# A nanobody against lumazine synthase

The target, 6,7-dimethyl-8-ribityllumazine synthase: MVLMVNLGFVIAEFNRDITYMMEKVAEEHAEFLGATVKYKIVVPGVFDMPLAVKKLLEKDDVDAVVTIGCVIEGETEHDEIVVHNAARKIADLALQYDKPVTLGISGPGMTRLQAQERVDYGKRAVEAAVKMVKRLKALEE

The starting nanobody (VHH): QLQLVESGGGLVQAGGSMRLSCAASRNIRFARTGWHRQAPGKQRELVAKIQGTATDYADSVKGRFTISRDNTKNTVYLQMNSLKVEDTAVYYCAAKRLIGTSYYWGQGTQVTVSS

Modelled complex:
């Protein structure tokens, strides 16, 4: 019996040209690991992620949620505050639901070129999510 | 395999209280667990669920029922207060563990609320 990890993706529309690439690399890696991307929600920006993350965590066929976003320096006021706020809320949600939520968010403080060079952040977030689900599953055994 | 055994059901007068217990044979710390009920002639419906510390309730039981979990005992509880005749049903414990498509169900416990 092969146990498949089911993922939900929350993807920011802000800087979509970069987040689209991050999403595709992340999807490819999920497939490589034998995981399924069951749901995707596209949100306007990183600040909007916590509600979507919560909605996916509520689903009983989602084992973990992967966030994918890109925040480039100077594109929004208070970039650092936006990312910090979202990350803190997301961590709280993971603990509330006892399901991993991983951060595939490039920035803040990156140039556009730096962000383009880091499209693998989505892949790394998928890797972490799958590993966490499997390791938590081992504690059930 | 994971086994779920419900207890605590029975007959109670309207307005009364009752606590159901669901003992799991294995660690359910990270499982989605909950209670469903099926009244005669009706479909089984979700009553309450708990995942981590997150809880959710059917509208018909909000404010009257409380779901909780004791991870040291692998046990899920449903505290039912202000019971109504409409709450009469067989109550089933359910769990879905990490990674997997199958729900595990208990055999059910009858709750009968008399007027």
């Amino acid at each position: 019996m092969v146990l498949m990890v089911n993922l939900g993706f929350v993807i920011a529309e802000f800087n979509r040209d970069i987040t689209y690439m991050m999403e595709k690399v992340a999807e490819e890696h999920a497939e490589f690991l034998g995981a399924t991307v069951k749901y995707k929600i596209v949100v306007p920006g990183v600040f909007d992620m916590p509600l979507a993350v919560k909605k996916l965590l509520e689903k009983d066929d989602v084992d973990a949620v992967v966030t994918i976003g890109c925040v480039i320096e100077g594109e929004t006021e208070h970039d650092e505050i936006v990312v910090h706020n979202a990350a803190r809320k997301i961590a709280d949600l993971a603990l509330q639901y006892d399901k991993p939520v991983t951060l595939g968010i490039s920035g803040p403080g990156m140039t556009r070129l730096q962000a383009q060079e880091r499209v693998d952040y989505g892949k790394r977030a998928v890797e972490a999510a799958v590993k966490m689900v499997k390791r938590l599953k081992a504690l059930e055994e | 395999q994971l086994q779920l055994v419900e207890s605590g059901g029975g007959l109670v007068q309207a307005g009364g209280s009752m606590r159901l217990s669901c003992a799991a044979s294995r660690n359910i710390r990270f499982a989605r667990t909950g209670w469903h009920r099926q009244a005669p002639g009706k479909q089984r419906e979700l009553v309450a669920k708990i995942q981590g510390t997150a809880t959710d309730y059917a509208d018909s039981v909000k404010g009257r029922f409380t779901i909780s979990r004791d991870n040291t005992k692998n046990t899920v509880y449903l505290q039912m207060n202000s019971l109504k005749v409409e709450d009469t049903a067989v109550y089933y414990c359910a769990a879905k563990r990490l990674i997997g498509t199958s729900y595990y169900w208990g055999q059910g416990t009858q709750v009968t609320v008399s007027s």

The site combines helices and loops. At its center, the target's C-terminal helix presents V133, K134, L136, K137, L139 and E140, beside its N-terminal residues L3, M4 and V5. The target also offers an acidic loop containing D60 and D63, and a helix end and loop running from Q96 to K99.

Numbering is sequential along each chain, not by an antibody scheme, and residues belong to the binder unless assigned to the target. All structures and effects here come from comparing computer-modelled interfaces, not from measurement.

## The acidic loop and the C-terminal helix

The first design, R32V/I99T, is predicted to bind more tightly than the start. In CDR1, R32 forms a salt bridge with target D60, whereas valine only grazes that residue. In CDR3, I99 lies between the target's N-terminal segment and C-terminal helix. The smaller threonine keeps only the packing on target L3 and a hydrogen bond from its backbone to target D63, while neighboring L98 gains contact with target V133.

These changes are mostly losses and do not readily explain the gain, nor can either mutation be credited alone. Both are carried forward in the running best.

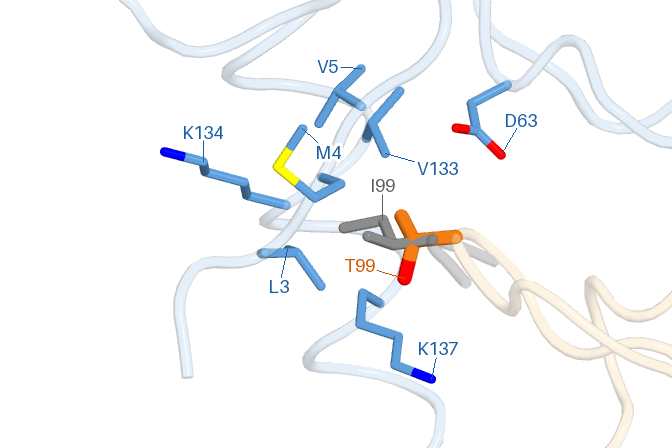
I99T among target L3, M4, V5, D63, V133 and K137, with the old side chain in gray, the new one in orange and target residues in blue. Here and below, any dashes link polar atoms that lie close in one sampled model; the text counts only contacts that most of the models share.

F30N/L98D is strongly disfavored by the calculation. In the running best, F30 of CDR1 rests against target D98, L136, L139 and E140, and L98 against target V133, L136 and K137. The variant cannot be placed reliably on the target. Burying an amide and a carboxylate costs hydration, so the likely cause is the loss of nonpolar cover around target L136.

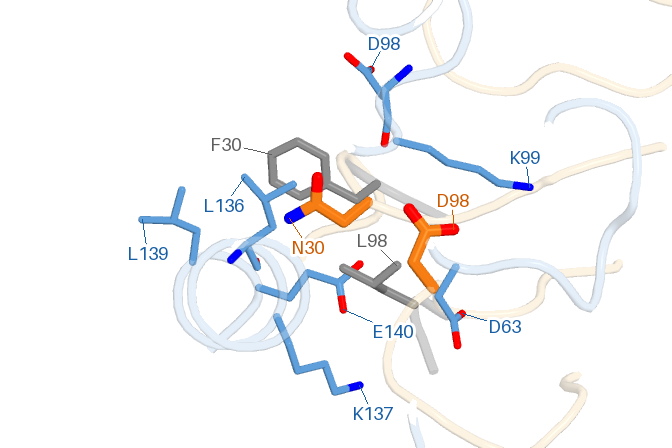
L98D and F30N, laid onto the earlier design's pose, near target D98, L136, K137, L139 and E140.

## The CDR2 edge and the central contacts

V32L/T53A is expected to reduce affinity. Leucine packs against target D60 more fully than valine does, and in CDR2 alanine preserves threonine's main-chain hydrogen bond with target Q96. No lost contact accounts for the result. Crowding a carboxylate with hydrocarbon may be costly, or threonine may help shape its loop.

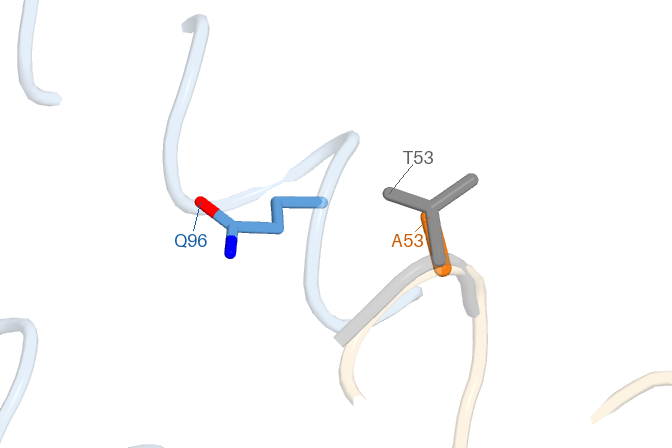
T53A beside target Q96.

With Q51Y/T99F, the nanobody is predicted to bind far worse. Q51 in CDR2 hydrogen-bonds to the backbone of target Y97 and touches target K99, while T99 sits against target L3. With aromatic rings at both positions, no dependable binding mode emerges. One or both rings may be too bulky or rigid for the available space.

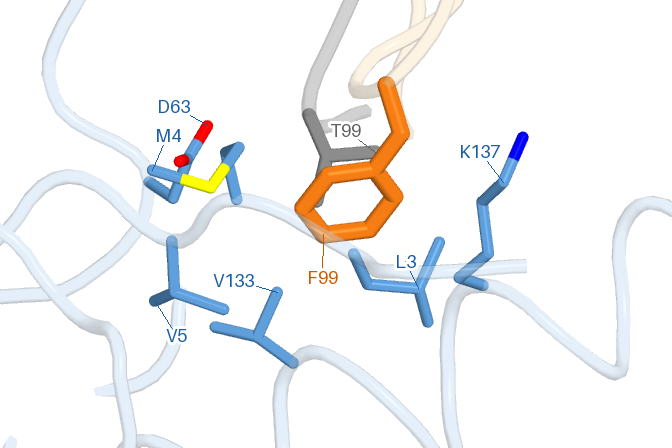
T99F with target L3, M4, V5, D63, V133 and K137.

F30N/T53Q is a much poorer predicted binder than the running best. Its placement is too uncertain for new contacts to be assigned. The bond from T53 to target Q96 uses backbone atoms that glutamine also has, but asparagine cannot reproduce the broad face that F30 lays against target L136 and L139. Suspicion therefore falls on F30N, although it is not tested alone.

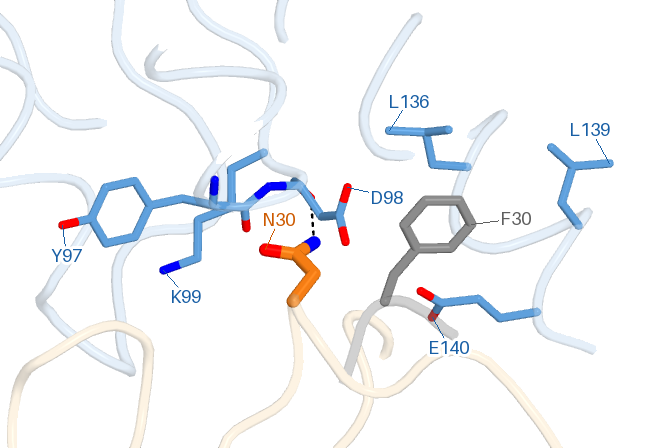
F30N near target Y97, D98, K99, L136, L139 and E140.

For F30I/T99V, the calculation predicts much weaker binding. Valine, close to threonine in shape, retains the contacts with target L3 and D63. I30 still reaches target L136 and E140 but loses target D98 and L139, and the salt bridge from R29 to target D98 disappears too. The losses cluster in CDR1, suggesting that position 30 needs the shape of a flat ring as well as hydrophobicity.

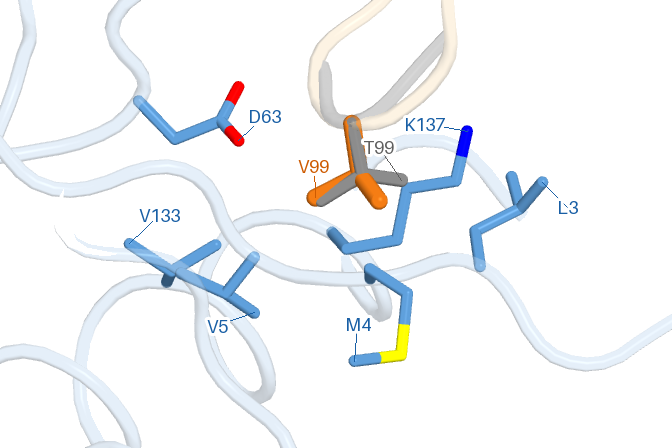
T99V with target L3, M4, V5, D63, V133 and K137.

## The polar rim of CDR1

R29S/A31S is predicted to bind more weakly. S31 makes a hydrogen bond to target E140, which alanine hardly reaches, but S29 is left with only a glancing contact in place of the salt bridge to target D98. A new hydrogen bond that competes with water plausibly fails to repay the lost charge pair.

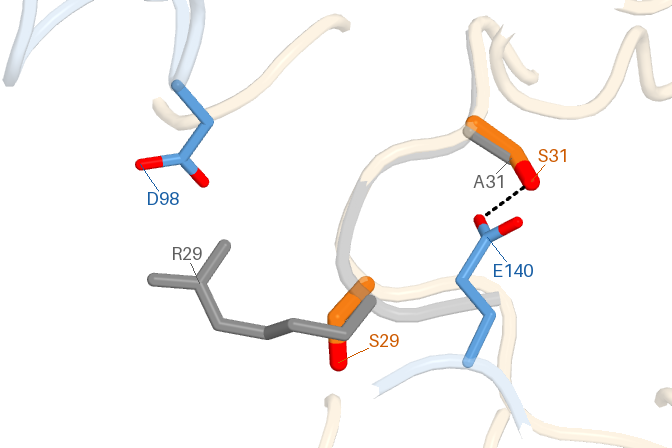
R29S and A31S with target D98 and E140.

## Along the CDR3 loop

The chemically conservative pair L98I/Y103F is expected to reduce affinity greatly. L98 fits against the target's C-terminal helix, with a backbone hydrogen bond to target K137, and Y103 hydrogen-bonds to target D60. The variant has no reliable modelled orientation. Isoleucine moves the side-chain branch next to the backbone, and phenylalanine lacks tyrosine's hydroxyl; either difference could be responsible.

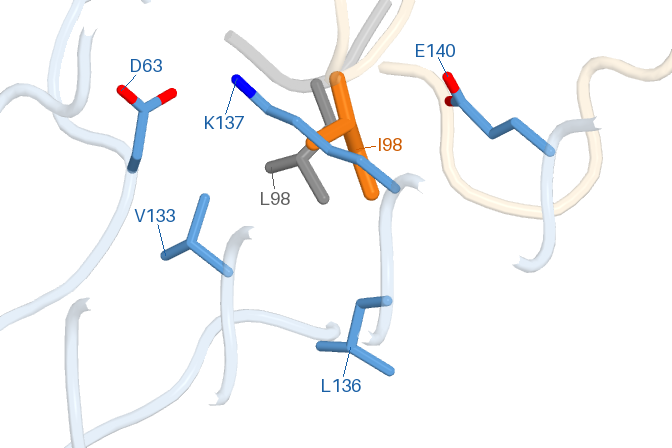
L98I beside target D63, V133, L136, K137 and E140.

On its own, G100V is disfavored by the calculation. Glycine makes no persistent contact with the target, and valine merely brushes target K137. Elsewhere in the loop, K96 comes against target D60 and D61, while L98 exchanges target V133 for target E140. In this setting, valine may restrict the loop while adding little packing of its own.

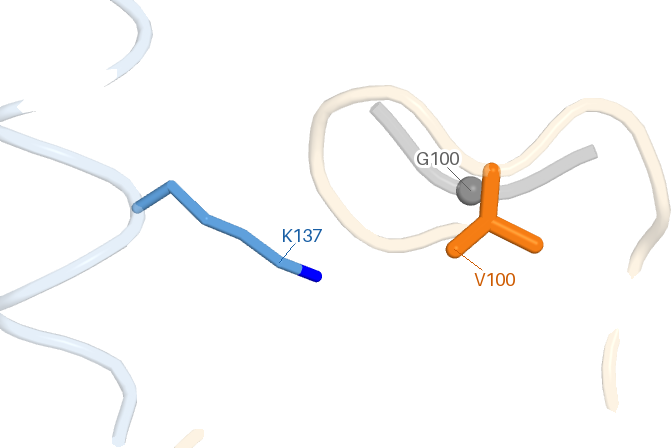
G100V near target K137.

T99G leaves predicted affinity about the same, and the running best keeps its threonine. Glycine gives up the packing on target L3 but maintains the backbone bond to target D63. L98 loses its hold on target K137 and meets target D63, and the F30 backbone gains a hydrogen bond to target E140. The gains and losses appear to cancel.

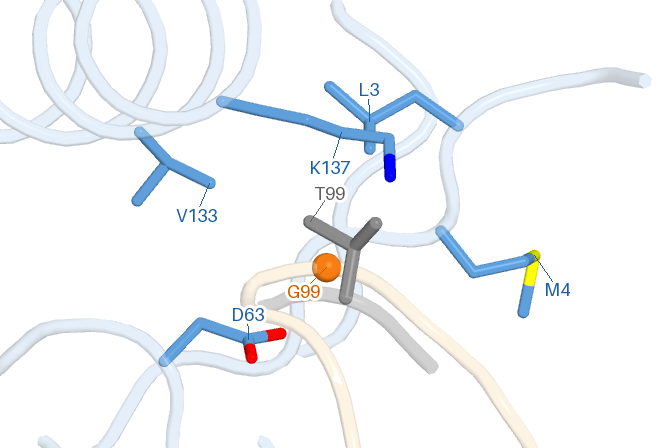
T99G with target L3, M4, D63, V133 and K137.

## CDR2 between target E58 and Y97

Q51I is expected to enhance affinity. Glutamine's hydrogen bond to the backbone of target Y97 gives way to isoleucine packing against target E58 and Y97. Around it, K49 gains a hydrogen bond to the backbone of target E58 and V32 settles against target D60, although A54 loses its main-chain bond with target Q96.

A tyrosine ring and the methylene groups of a glutamate offer nonpolar surface, which probably suits a compact aliphatic side chain. Q51I joins R32V/I99T in the running best.

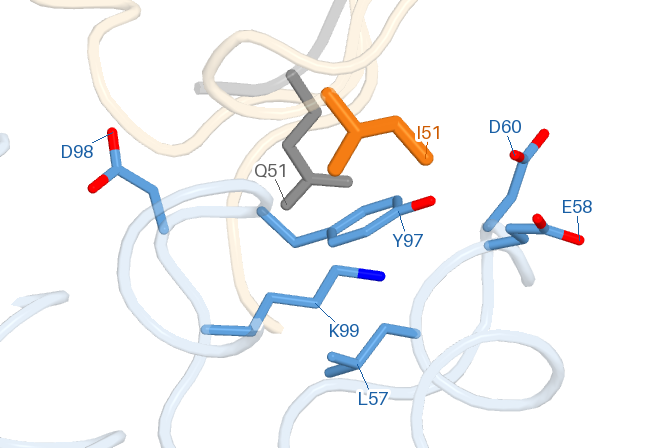
Q51I among target L57, E58, D60, Y97, D98 and K99.

## The CDR3 tip and the flanking charges

Applied with I51 in place, T99G is predicted to bind far more weakly. The only steady contact of T99 is now its backbone bond to target D63, which glycine could also make, yet the variant finds no trustworthy position on the target. The contacts do not explain this, though added loop flexibility might. A mutation that is neutral in one background need not be neutral in a close relative.

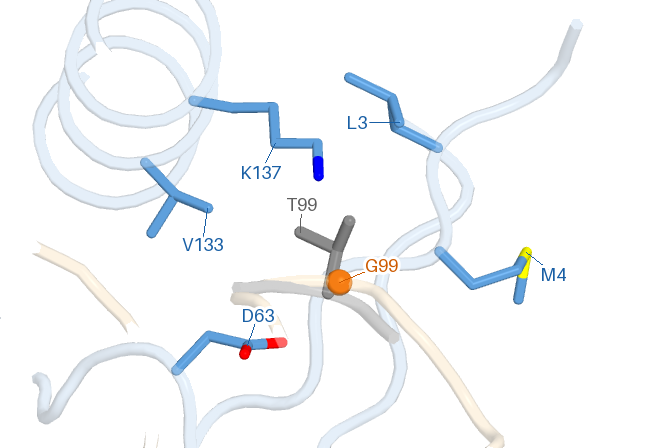
T99G, laid onto the earlier design's pose, with target L3, M4, D63, V133 and K137.

The calculation heavily disfavors R29D/R97S. In the running best, R29 pairs with target D98, and R97 of CDR3 holds target E140 through both its carboxylate and its backbone. The variant's own contacts are uncertain, but aspartate would face a like charge and serine cannot form a salt bridge. Any relief from removing the positive charge near target K137 appears insufficient.

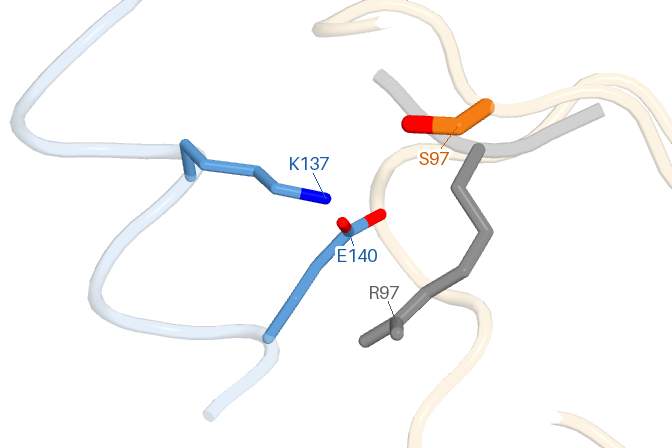
R97S, laid onto the earlier design's pose, beside target K137 and E140.

## Between the target's N-terminus and C-terminal helix

T99M/G100V is a better predicted binder than the running best. Methionine keeps the backbone bond to target D63, adds a main-chain hydrogen bond with target M4, and extends among target L3, M4, V5, V133, K134 and K137. Its flexible, unbranched chain seems well suited to this largely nonpolar cleft. Valine now rests on target M1, where glycine has no lasting contact.

Since G100V is disfavored in the earlier background, its effect may depend on the surrounding residues, or methionine may outweigh its cost. Both mutations are carried forward.

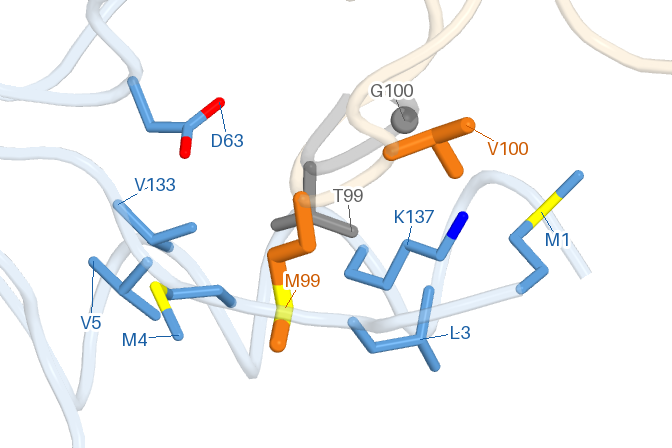
T99M and G100V with target M1, L3, M4, V5, D63, V133 and K137.

M99G is predicted to bind worse. The backbone bonds to target M4 and D63 survive, but all of methionine's packing is gone. The CDR1 backbone gains hydrogen bonds to target E140, while R97 loses part of its grip on that residue. This single mutation supports the inference that the methionine side chain contributes beyond what the backbone supplies.

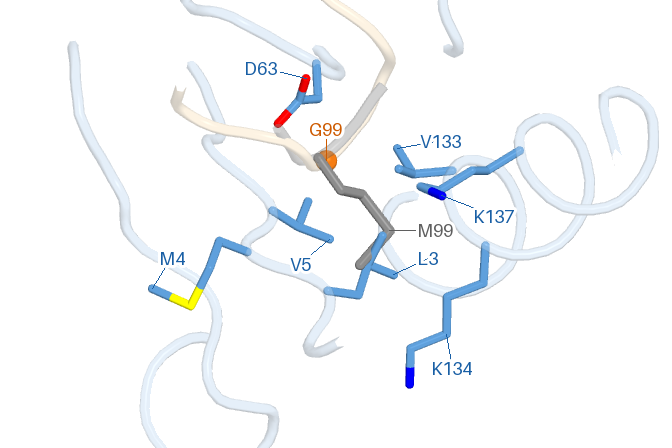
M99G among target L3, M4, V5, D63, V133, K134 and K137.

F30R/M99Y is expected to reduce affinity sharply. R30 forms salt bridges with target D98 and E140 but lacks phenylalanine's contact with target L139. Y99 touches the same residues as methionine, and T101 gains hydrogen bonding to target V2. Meanwhile, N27 and R97 lose their bonds to the backbone of target L139 and E140, respectively.

Burying a charge beside target L136, or fitting a rigid ring into the cleft, may cost more than the new contacts return. Neither mutation is kept.

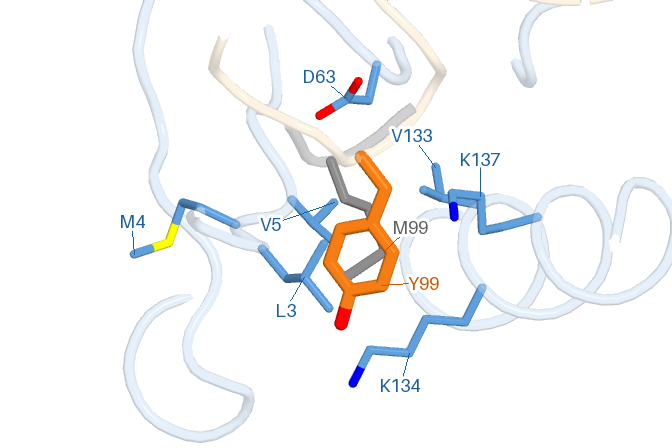
M99Y among target L3, M4, V5, D63, V133, K134 and K137.

## The interface as a whole

The best design overall carries R32V/Q51I/I99M/G100V. Its interface is modelled with confidence, and it is predicted to bind far more tightly than the start.

Its sequence is: QLQLVESGGGLVQAGGSMRLSCAASRNIRFAVTGWHRQAPGKQRELVAKIIGTATDYADSVKGRFTISRDNTKNTVYLQMNSLKVEDTAVYYCAAKRLMVTSYYWGQGTQVTVSS

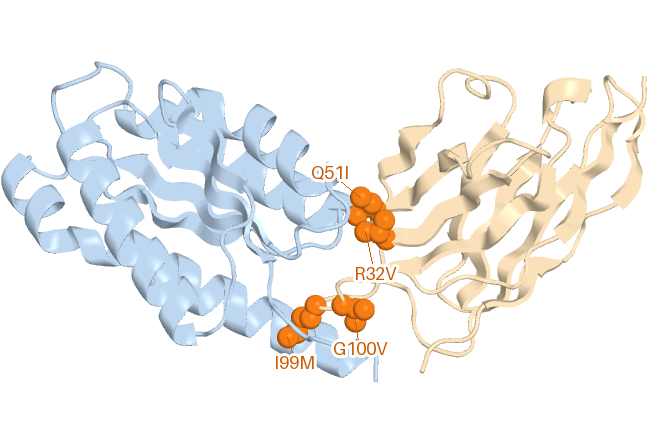
The whole final complex, with the target in pale blue, the binder in pale orange and the side chains that differ from the start as orange spheres.

The predictions favor a binder that covers the target's C-terminal helix with well-fitted nonpolar side chains, phenylalanine at 30 and leucine at 98. They favor flexible methionine at 99, accompanied by valine at 100, along the target's N-terminal segment, and isoleucine at 51 against target E58 and Y97. Around this core, the preferred designs keep R29 and R97 opposite target D98 and E140, Y103 and a small V32 beside target D60, and the T53 backbone bonded to target Q96.

The calculations argue against polar, charged or beta-branched replacements at 30 and 98, aromatic rings at 51 and 99, and removal of the arginines at 29 and 97, although these warnings rest on paired mutations. Glycine at 99 is at best neutral, and valine at 100 is favored only in the company of I51 and M99.